Our target was a bacterial HicA family toxin from a type II toxin-antitoxin system: MPKFPVDAPKQRVIKSLEILGFRVIREREHISMERENPDGTKTPLTMPNHSKIKASTLRTICTQAGISRDDFLNAYEKT

The starting binder was a nanobody of 113 residues: QVQLQESGGGLVQPGGSLRLSCAASGTDANLDFMGWYRQAPGKERELVASIFVGQPPFYAESVEGRFTISRDNVKNTLYLQMNSLKPEDTAMYYCRDEMTESWGQGTQVTVSS

The site spanned two kinds of surface. The target's strands offered His30 and the stretch from Pro44 to Pro48, including backbone available for hydrogen bonds. A helical face presented Ser56, Thr57, Thr60, Ile61, Thr63 and Gln64, with His50 and Lys54 in loops nearby. The nanobody's CDR1 loop lay against the strands, CDR2 bridged strands and helix, and CDR3 reached from the target's Pro48 to the helix. Numbering runs sequentially along each chain, without an antibody scheme.

All structures and outcomes here were computed, and none was confirmed by experiment. A script chose the replacements, and each candidate was compared with the best one so far, which I'll call the working design.

The first candidate combined F52Q and V53M in CDR2, and predicted affinity fell. The binder's Phe52 had rested against the target's Thr60, Ile61 and Gln64, while its neighbour Val53 touched the target's His30 and made a backbone hydrogen bond to Thr46. The candidate could not be placed reliably, and this pair alone could not tell us which replacement was responsible.

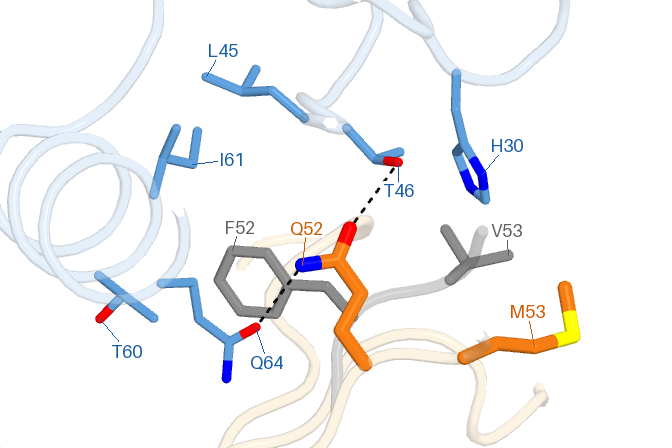
F52Q and V53M near the target's His30, Thr46, Thr60 and Gln64, with old side chains gray, new ones orange and target residues blue. Dashes in these pictures mark polar contacts in a single prediction; a bond that most other predictions lack is treated as absent in the text.

Next came M99V in CDR3, which seemed inconsequential for predicted binding. Valine touched the target's Pro48 and His50 just as methionine had, so a shorter nonpolar side chain apparently sufficed. With no clear gain, methionine stayed.

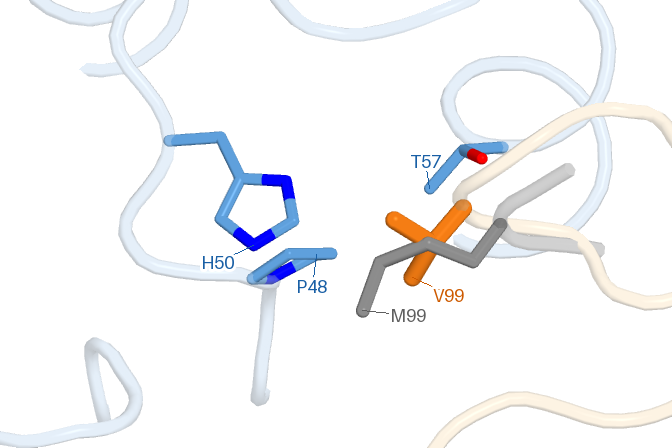
M99V beside the target's Pro48, His50 and Thr57.

With F33D in CDR1 and S50K in CDR2, the binder was expected to grip more loosely. Its Phe33 had covered the target's His30, Met47 and Pro48, and its Ser50 had hydrogen-bonded to the target's Gln64. No dependable pose emerged. Burying a charge is costly, which could have counted against either replacement.

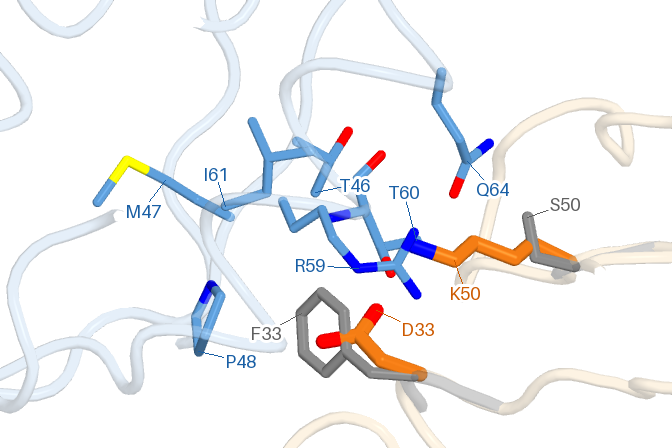
F33D and S50K laid onto the earlier pose, near the target's Met47, Pro48, Thr60 and Gln64.

After D32N in CDR1, computed affinity was essentially unchanged. Aspartate had leaned on the target's His30 and hydrogen-bonded to it, whereas asparagine only grazed it. CDR3 also lost contacts with the target's His50 and Ser56. Those interactions looked dispensable, but the replacement was not kept.

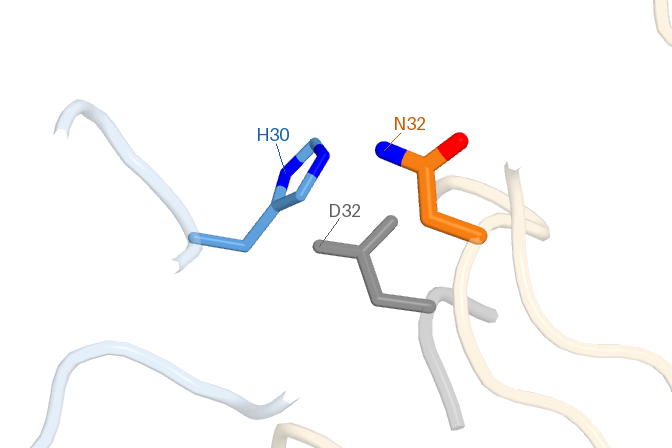
D32N next to the target's His30.

E101R, in CDR3, appeared unfavorable to modelled binding. Glutamate had lain against the target's Lys54 and hydrogen-bonded to Ser56. Reversing the charge beside a lysine plausibly introduced repulsion, although the arginine candidate's placement was too uncertain to show it.

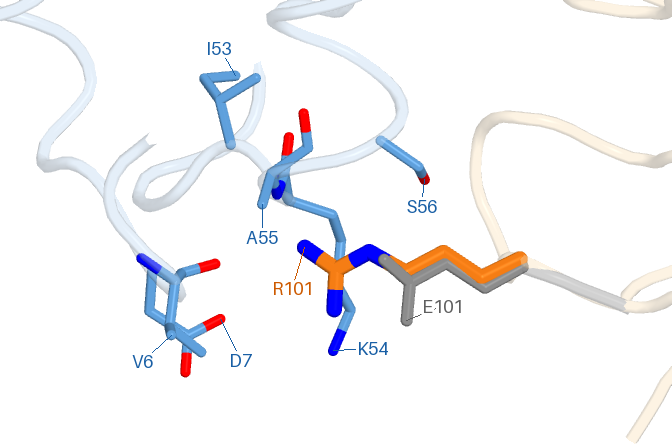
E101R overlaid on the earlier pose, near the target's Lys54, Ala55 and Ser56.

Once R96N was made in CDR3, the binder was predicted to hold on about as tightly as before. Arginine had only brushed the target's Ser56, and asparagine found no consistent partner. Elsewhere, a hydrogen bond to the target's Thr46 appeared, while one to Ser56 and the contact with Ile61 disappeared. The working design stayed as it was.

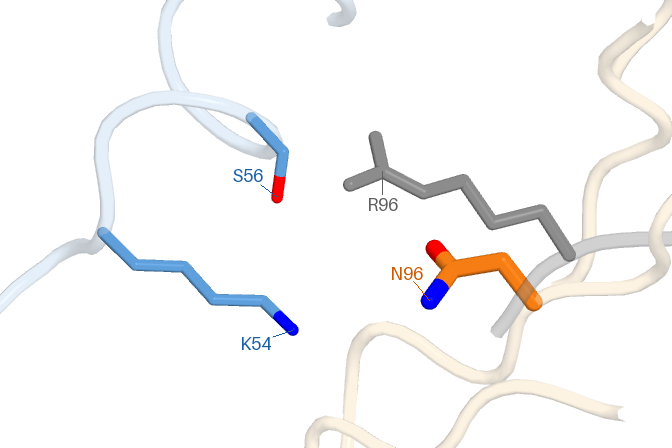
R96N with the target's Lys54 and Ser56.

Then came F52Q by itself, and predicted affinity was reduced. Without the ring that had lain across the target's Thr60, Ile61 and Gln64, no trustworthy pose was found. So this half of the first candidate was harmful on its own, perhaps because a flexible, polar amide is a poor substitute for a broad nonpolar face.

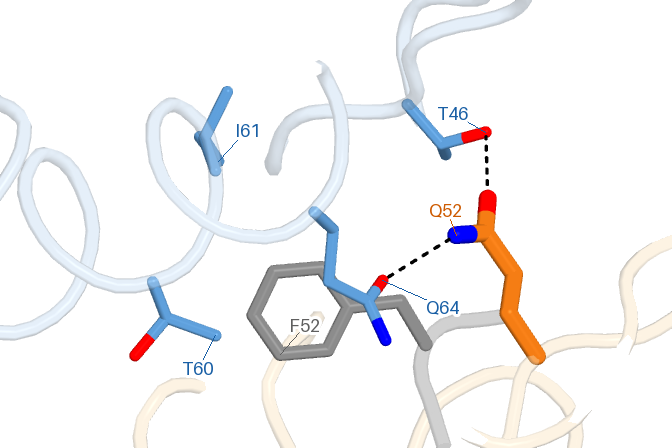
F52Q among the target's Thr46, Thr60, Ile61 and Gln64.

F52I, at the same position, seemed to work against predicted binding too. Isoleucine is hydrophobic, yet the candidate had no convincing placement on the target. I would infer that this patch of helix needed more than a greasy side chain, and that phenylalanine's flat shape and reach mattered.

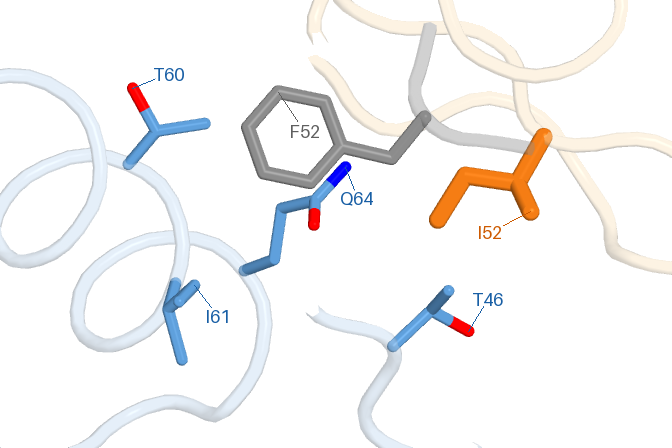
F52I among the target's Thr46, Thr60, Ile61 and Gln64.

With Q55N in CDR2 and M99E in CDR3, the expected grip loosened. The binder's Gln55 had hydrogen-bonded to the backbone of the target's Pro44 and Thr46, and its Met99 had sat on the target's Pro48 and His50. The new contacts could not be resolved. The shorter amide may have fallen out of reach, or the charge may have been unwelcome beside proline.

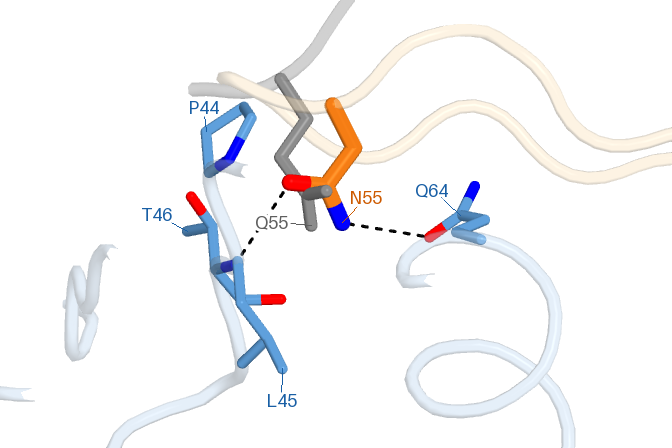
Q55N near the target's Pro44, Leu45, Thr46 and Gln64.

After F58Y in CDR2, predicted affinity improved. Phenylalanine had touched the target's Thr63 and Gln64. Tyrosine kept the Thr63 contact, and the binder's Gln55 gained a hydrogen bond to the backbone of the target's Gln64. The added hydroxyl had no evident partner, so the contacts did not fully explain the gain. Tyr58 entered the working design.

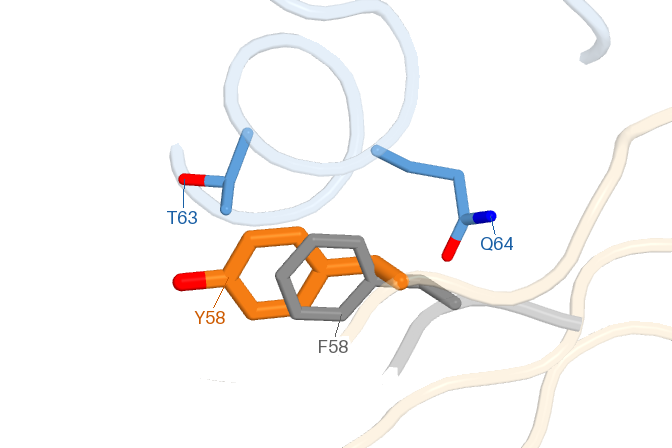
F58Y beside the target's Thr63 and Gln64.

E98N, in CDR3 of that design, appeared unfavorable to computed binding. Glutamate had rested on the target's Thr60 and used its own backbone to hydrogen-bond to Thr57. Asparagine has the same backbone, yet the pose became uncertain, suggesting that the side chain's length or charge mattered.

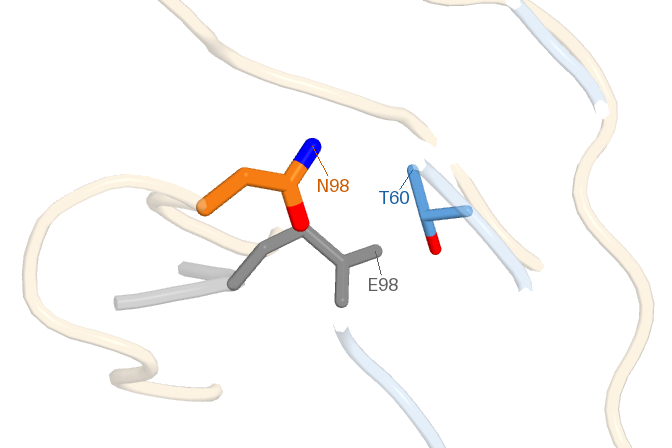
E98N next to the target's Thr60.

Once R96L was made, the binder was predicted to grip far more tightly. In the working design, arginine had by now formed a hydrogen bond to the target's Ser56, a residue that leucine scarcely reached. The new contacts lay elsewhere: the binder's Glu98 hydrogen-bonded to the target's Ser56 and Thr60, and its framework Leu47 met the target's Thr63. Meanwhile, CDR2 gave up contacts with the target's Ile61 and the backbone of Pro44 and Gln64.

Removing arginine may have freed Glu98 to engage the helix. But asparagine had also removed it, before Tyr58 arrived, without benefit, so leucine's nonpolar character or the changed background probably contributed. Leu96 was carried forward.

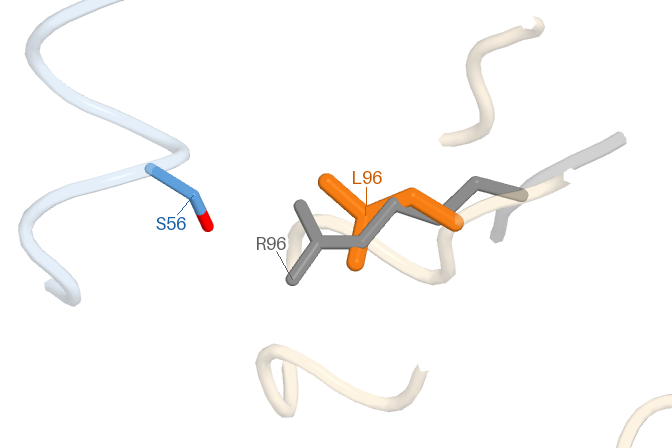
R96L next to the target's Ser56.

M99V came up again in this new working design, and again seemed to make little difference to predicted binding. Valine kept the target's Pro48 but let go of His50, and the binder's Glu101 lost a hydrogen bond to the backbone of the target's Ser56. Methionine was retained, though its extra reach appeared to add little.

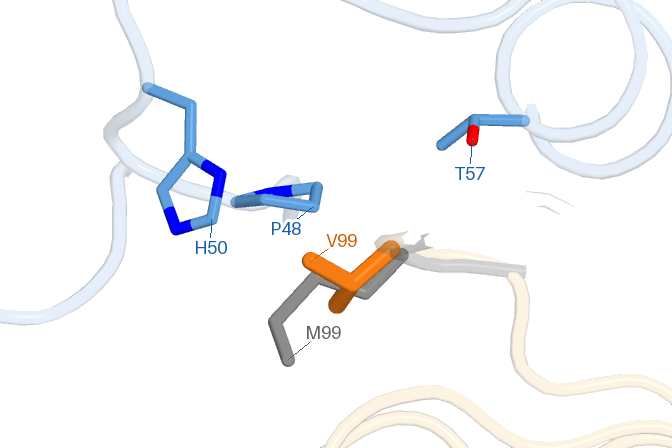
M99V with the target's Pro48, His50 and Thr57.

The pair V53Q and Q55L looked unfavorable to modelled binding. The binder's Gln53 preserved valine's contacts with the target's His30 and Thr46. Its Leu55 traded hydrogen bonds to the target's Thr46 for packing along Pro44, Leu45 and Thr46. Farther off, the binder's Leu47 gained the target's Thr60, and its Glu98 lost the hydrogen bond to the target's Ser56. The contacts singled out neither replacement, and the pair was dropped.

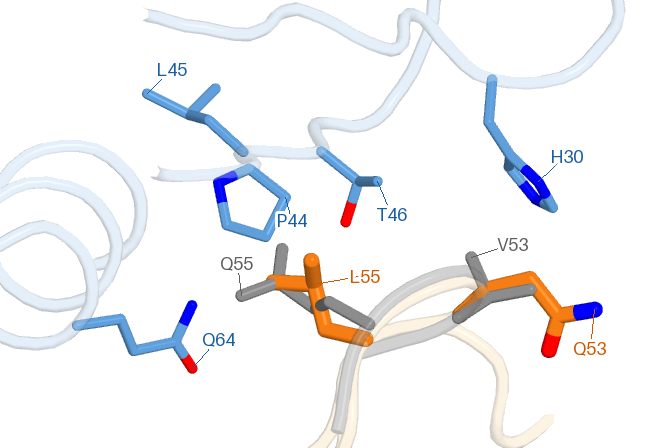
V53Q and Q55L near the target's His30, Pro44, Leu45 and Thr46.

With F52W and E101F, the binder was expected to hold far more loosely. Its Phe52 had fitted against the target's Thr60 and Gln64, and its Glu101 against the target's Lys54 and Ser56. No reliable arrangement remained. Tryptophan may have been too bulky, or phenylalanine ill suited to a polar patch, but neither was tried alone.

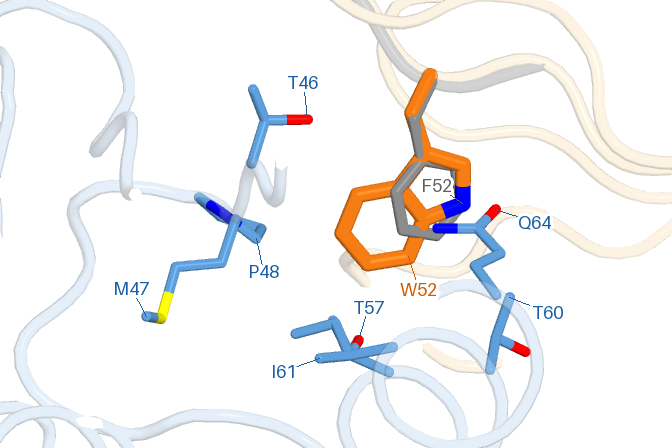
F52W laid onto the earlier pose, among the target's Thr46, Pro48, Thr60, Ile61 and Gln64.

After V53Q alone, predicted affinity dropped sharply. Valine had tucked against the target's His30 while its backbone bonded to Thr46, and the glutamine candidate could not be placed with any certainty. A compact, branched residue may have helped hold that backbone in position. Notice that the same replacement had cost less when Q55L accompanied it.

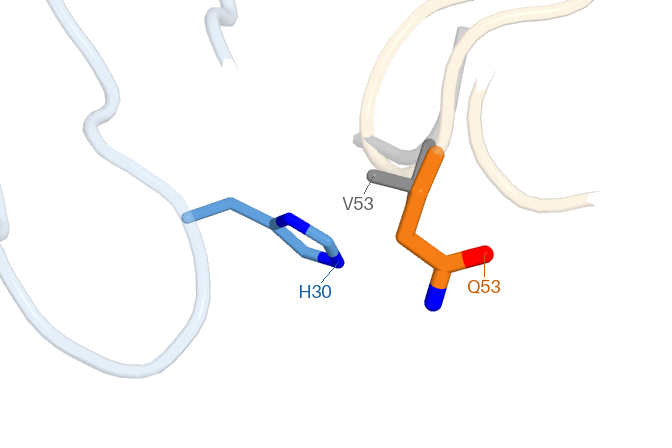
V53Q next to the target's His30.

Q55L together with L96I seemed favorable to predicted binding. The binder's Leu55 again exchanged hydrogen bonds for packing along the target's Pro44, Leu45 and Thr46, while its Ile96, like leucine, only skimmed the target's Ser56. The framework gained a hydrogen bond from its Arg45 backbone to the target's Arg59, and a contact from its Leu47 to the target's Thr60. Hydrogen bonds from the binder's Asp32 and Glu101 were lost.

Leucine plausibly suited the nonpolar surface of that strand, but neither replacement was tried alone in this working design, so the credit belonged to the pair. Both were kept.

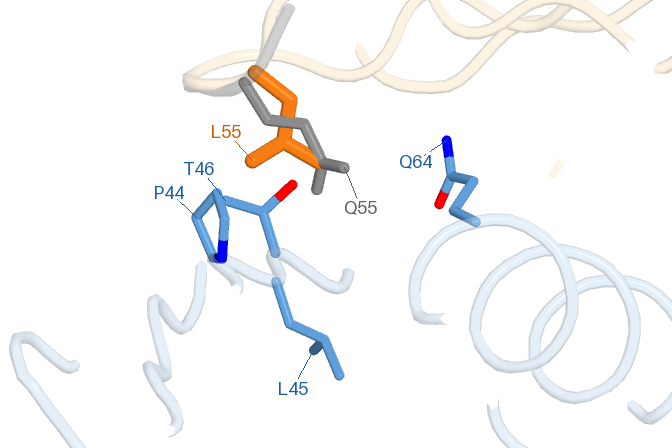
Q55L beside the target's Pro44, Leu45, Thr46 and Gln64.

Once F33H and S52's counterpart replacement F52S were made, the computed grip was far looser. The binder's Phe33 had spanned the target's His30, Thr46, Met47 and Pro48, whereas histidine reached only Thr46. Its Ser52 kept the target's Gln64 but lost Thr60. The whole pose shifted, and the binder's Val53 came away from the target's His30 and Thr46. The phenyl rings had probably helped seat the nanobody, though their shares could not be separated here.

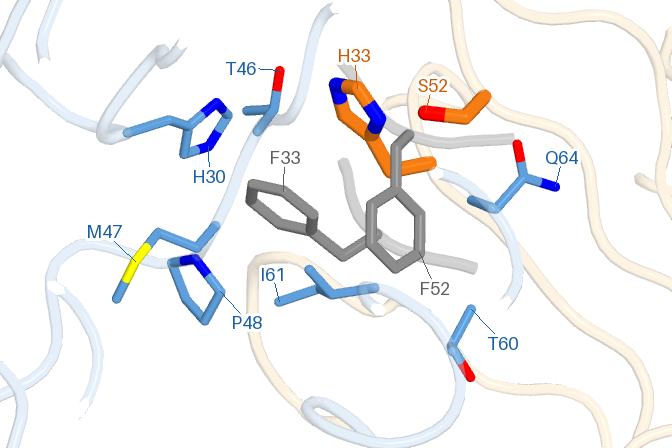
F33H and F52S among the target's His30, Thr46, Met47, Pro48, Thr60 and Gln64.

The best design overall therefore carried Q55L, F58Y and R96I, the last by way of leucine. It had a confidently modelled interface and was predicted to bind far better than the start: QVQLQESGGGLVQPGGSLRLSCAASGTDANLDFMGWYRQAPGKERELVASIFVGLPPYYAESVEGRFTISRDNVKNTLYLQMNSLKPEDTAMYYCIDEMTESWGQGTQVTVSS

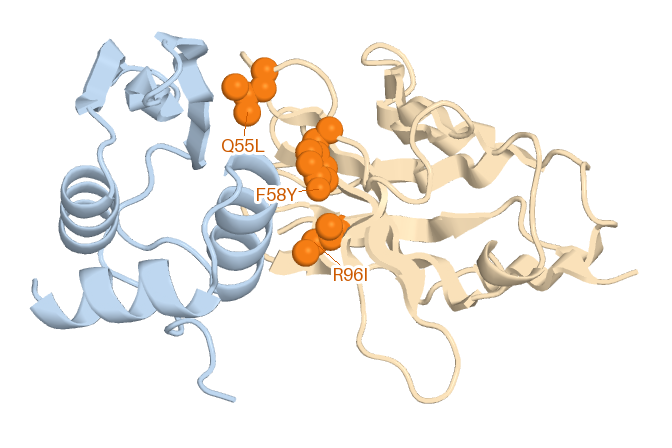
The whole final complex, with the target pale blue, the binder pale orange and side chains that differ from the start as orange spheres.

So what did this target want? The predictions favored phenylalanine at binder positions 33 and 52, one over the target's strands and the other against its helix. Position 52 had the firmer evidence, since both glutamine and isoleucine fell short there unaccompanied. Beside these rings, they favored a compact Val53 with its backbone bonded to the target's Thr46, and Tyr58 against the target's Thr63 and Gln64. The best design also laid a nonpolar Leu55 along the strand and kept a small, polar Ser50 bonded to the target's Gln64.

In CDR3, the predictions favored an aliphatic residue at 96, even though it hardly touched the target. They also favored Glu98 for hydrogen bonds to the target's Ser56, Thr57 and Thr60, and Glu101 beside the target's Lys54. The binder's framework added support along the helix through Tyr37, Arg45 and Leu47. There was some freedom at binder position 32, which tolerated asparagine, and at 99, which tolerated valine.

What the predictions counselled against was giving up the binder's central phenyl rings, putting glutamine at 53, trading Glu98 for a shorter neutral amide, or bringing a positive charge to 101, next to the target's lysine.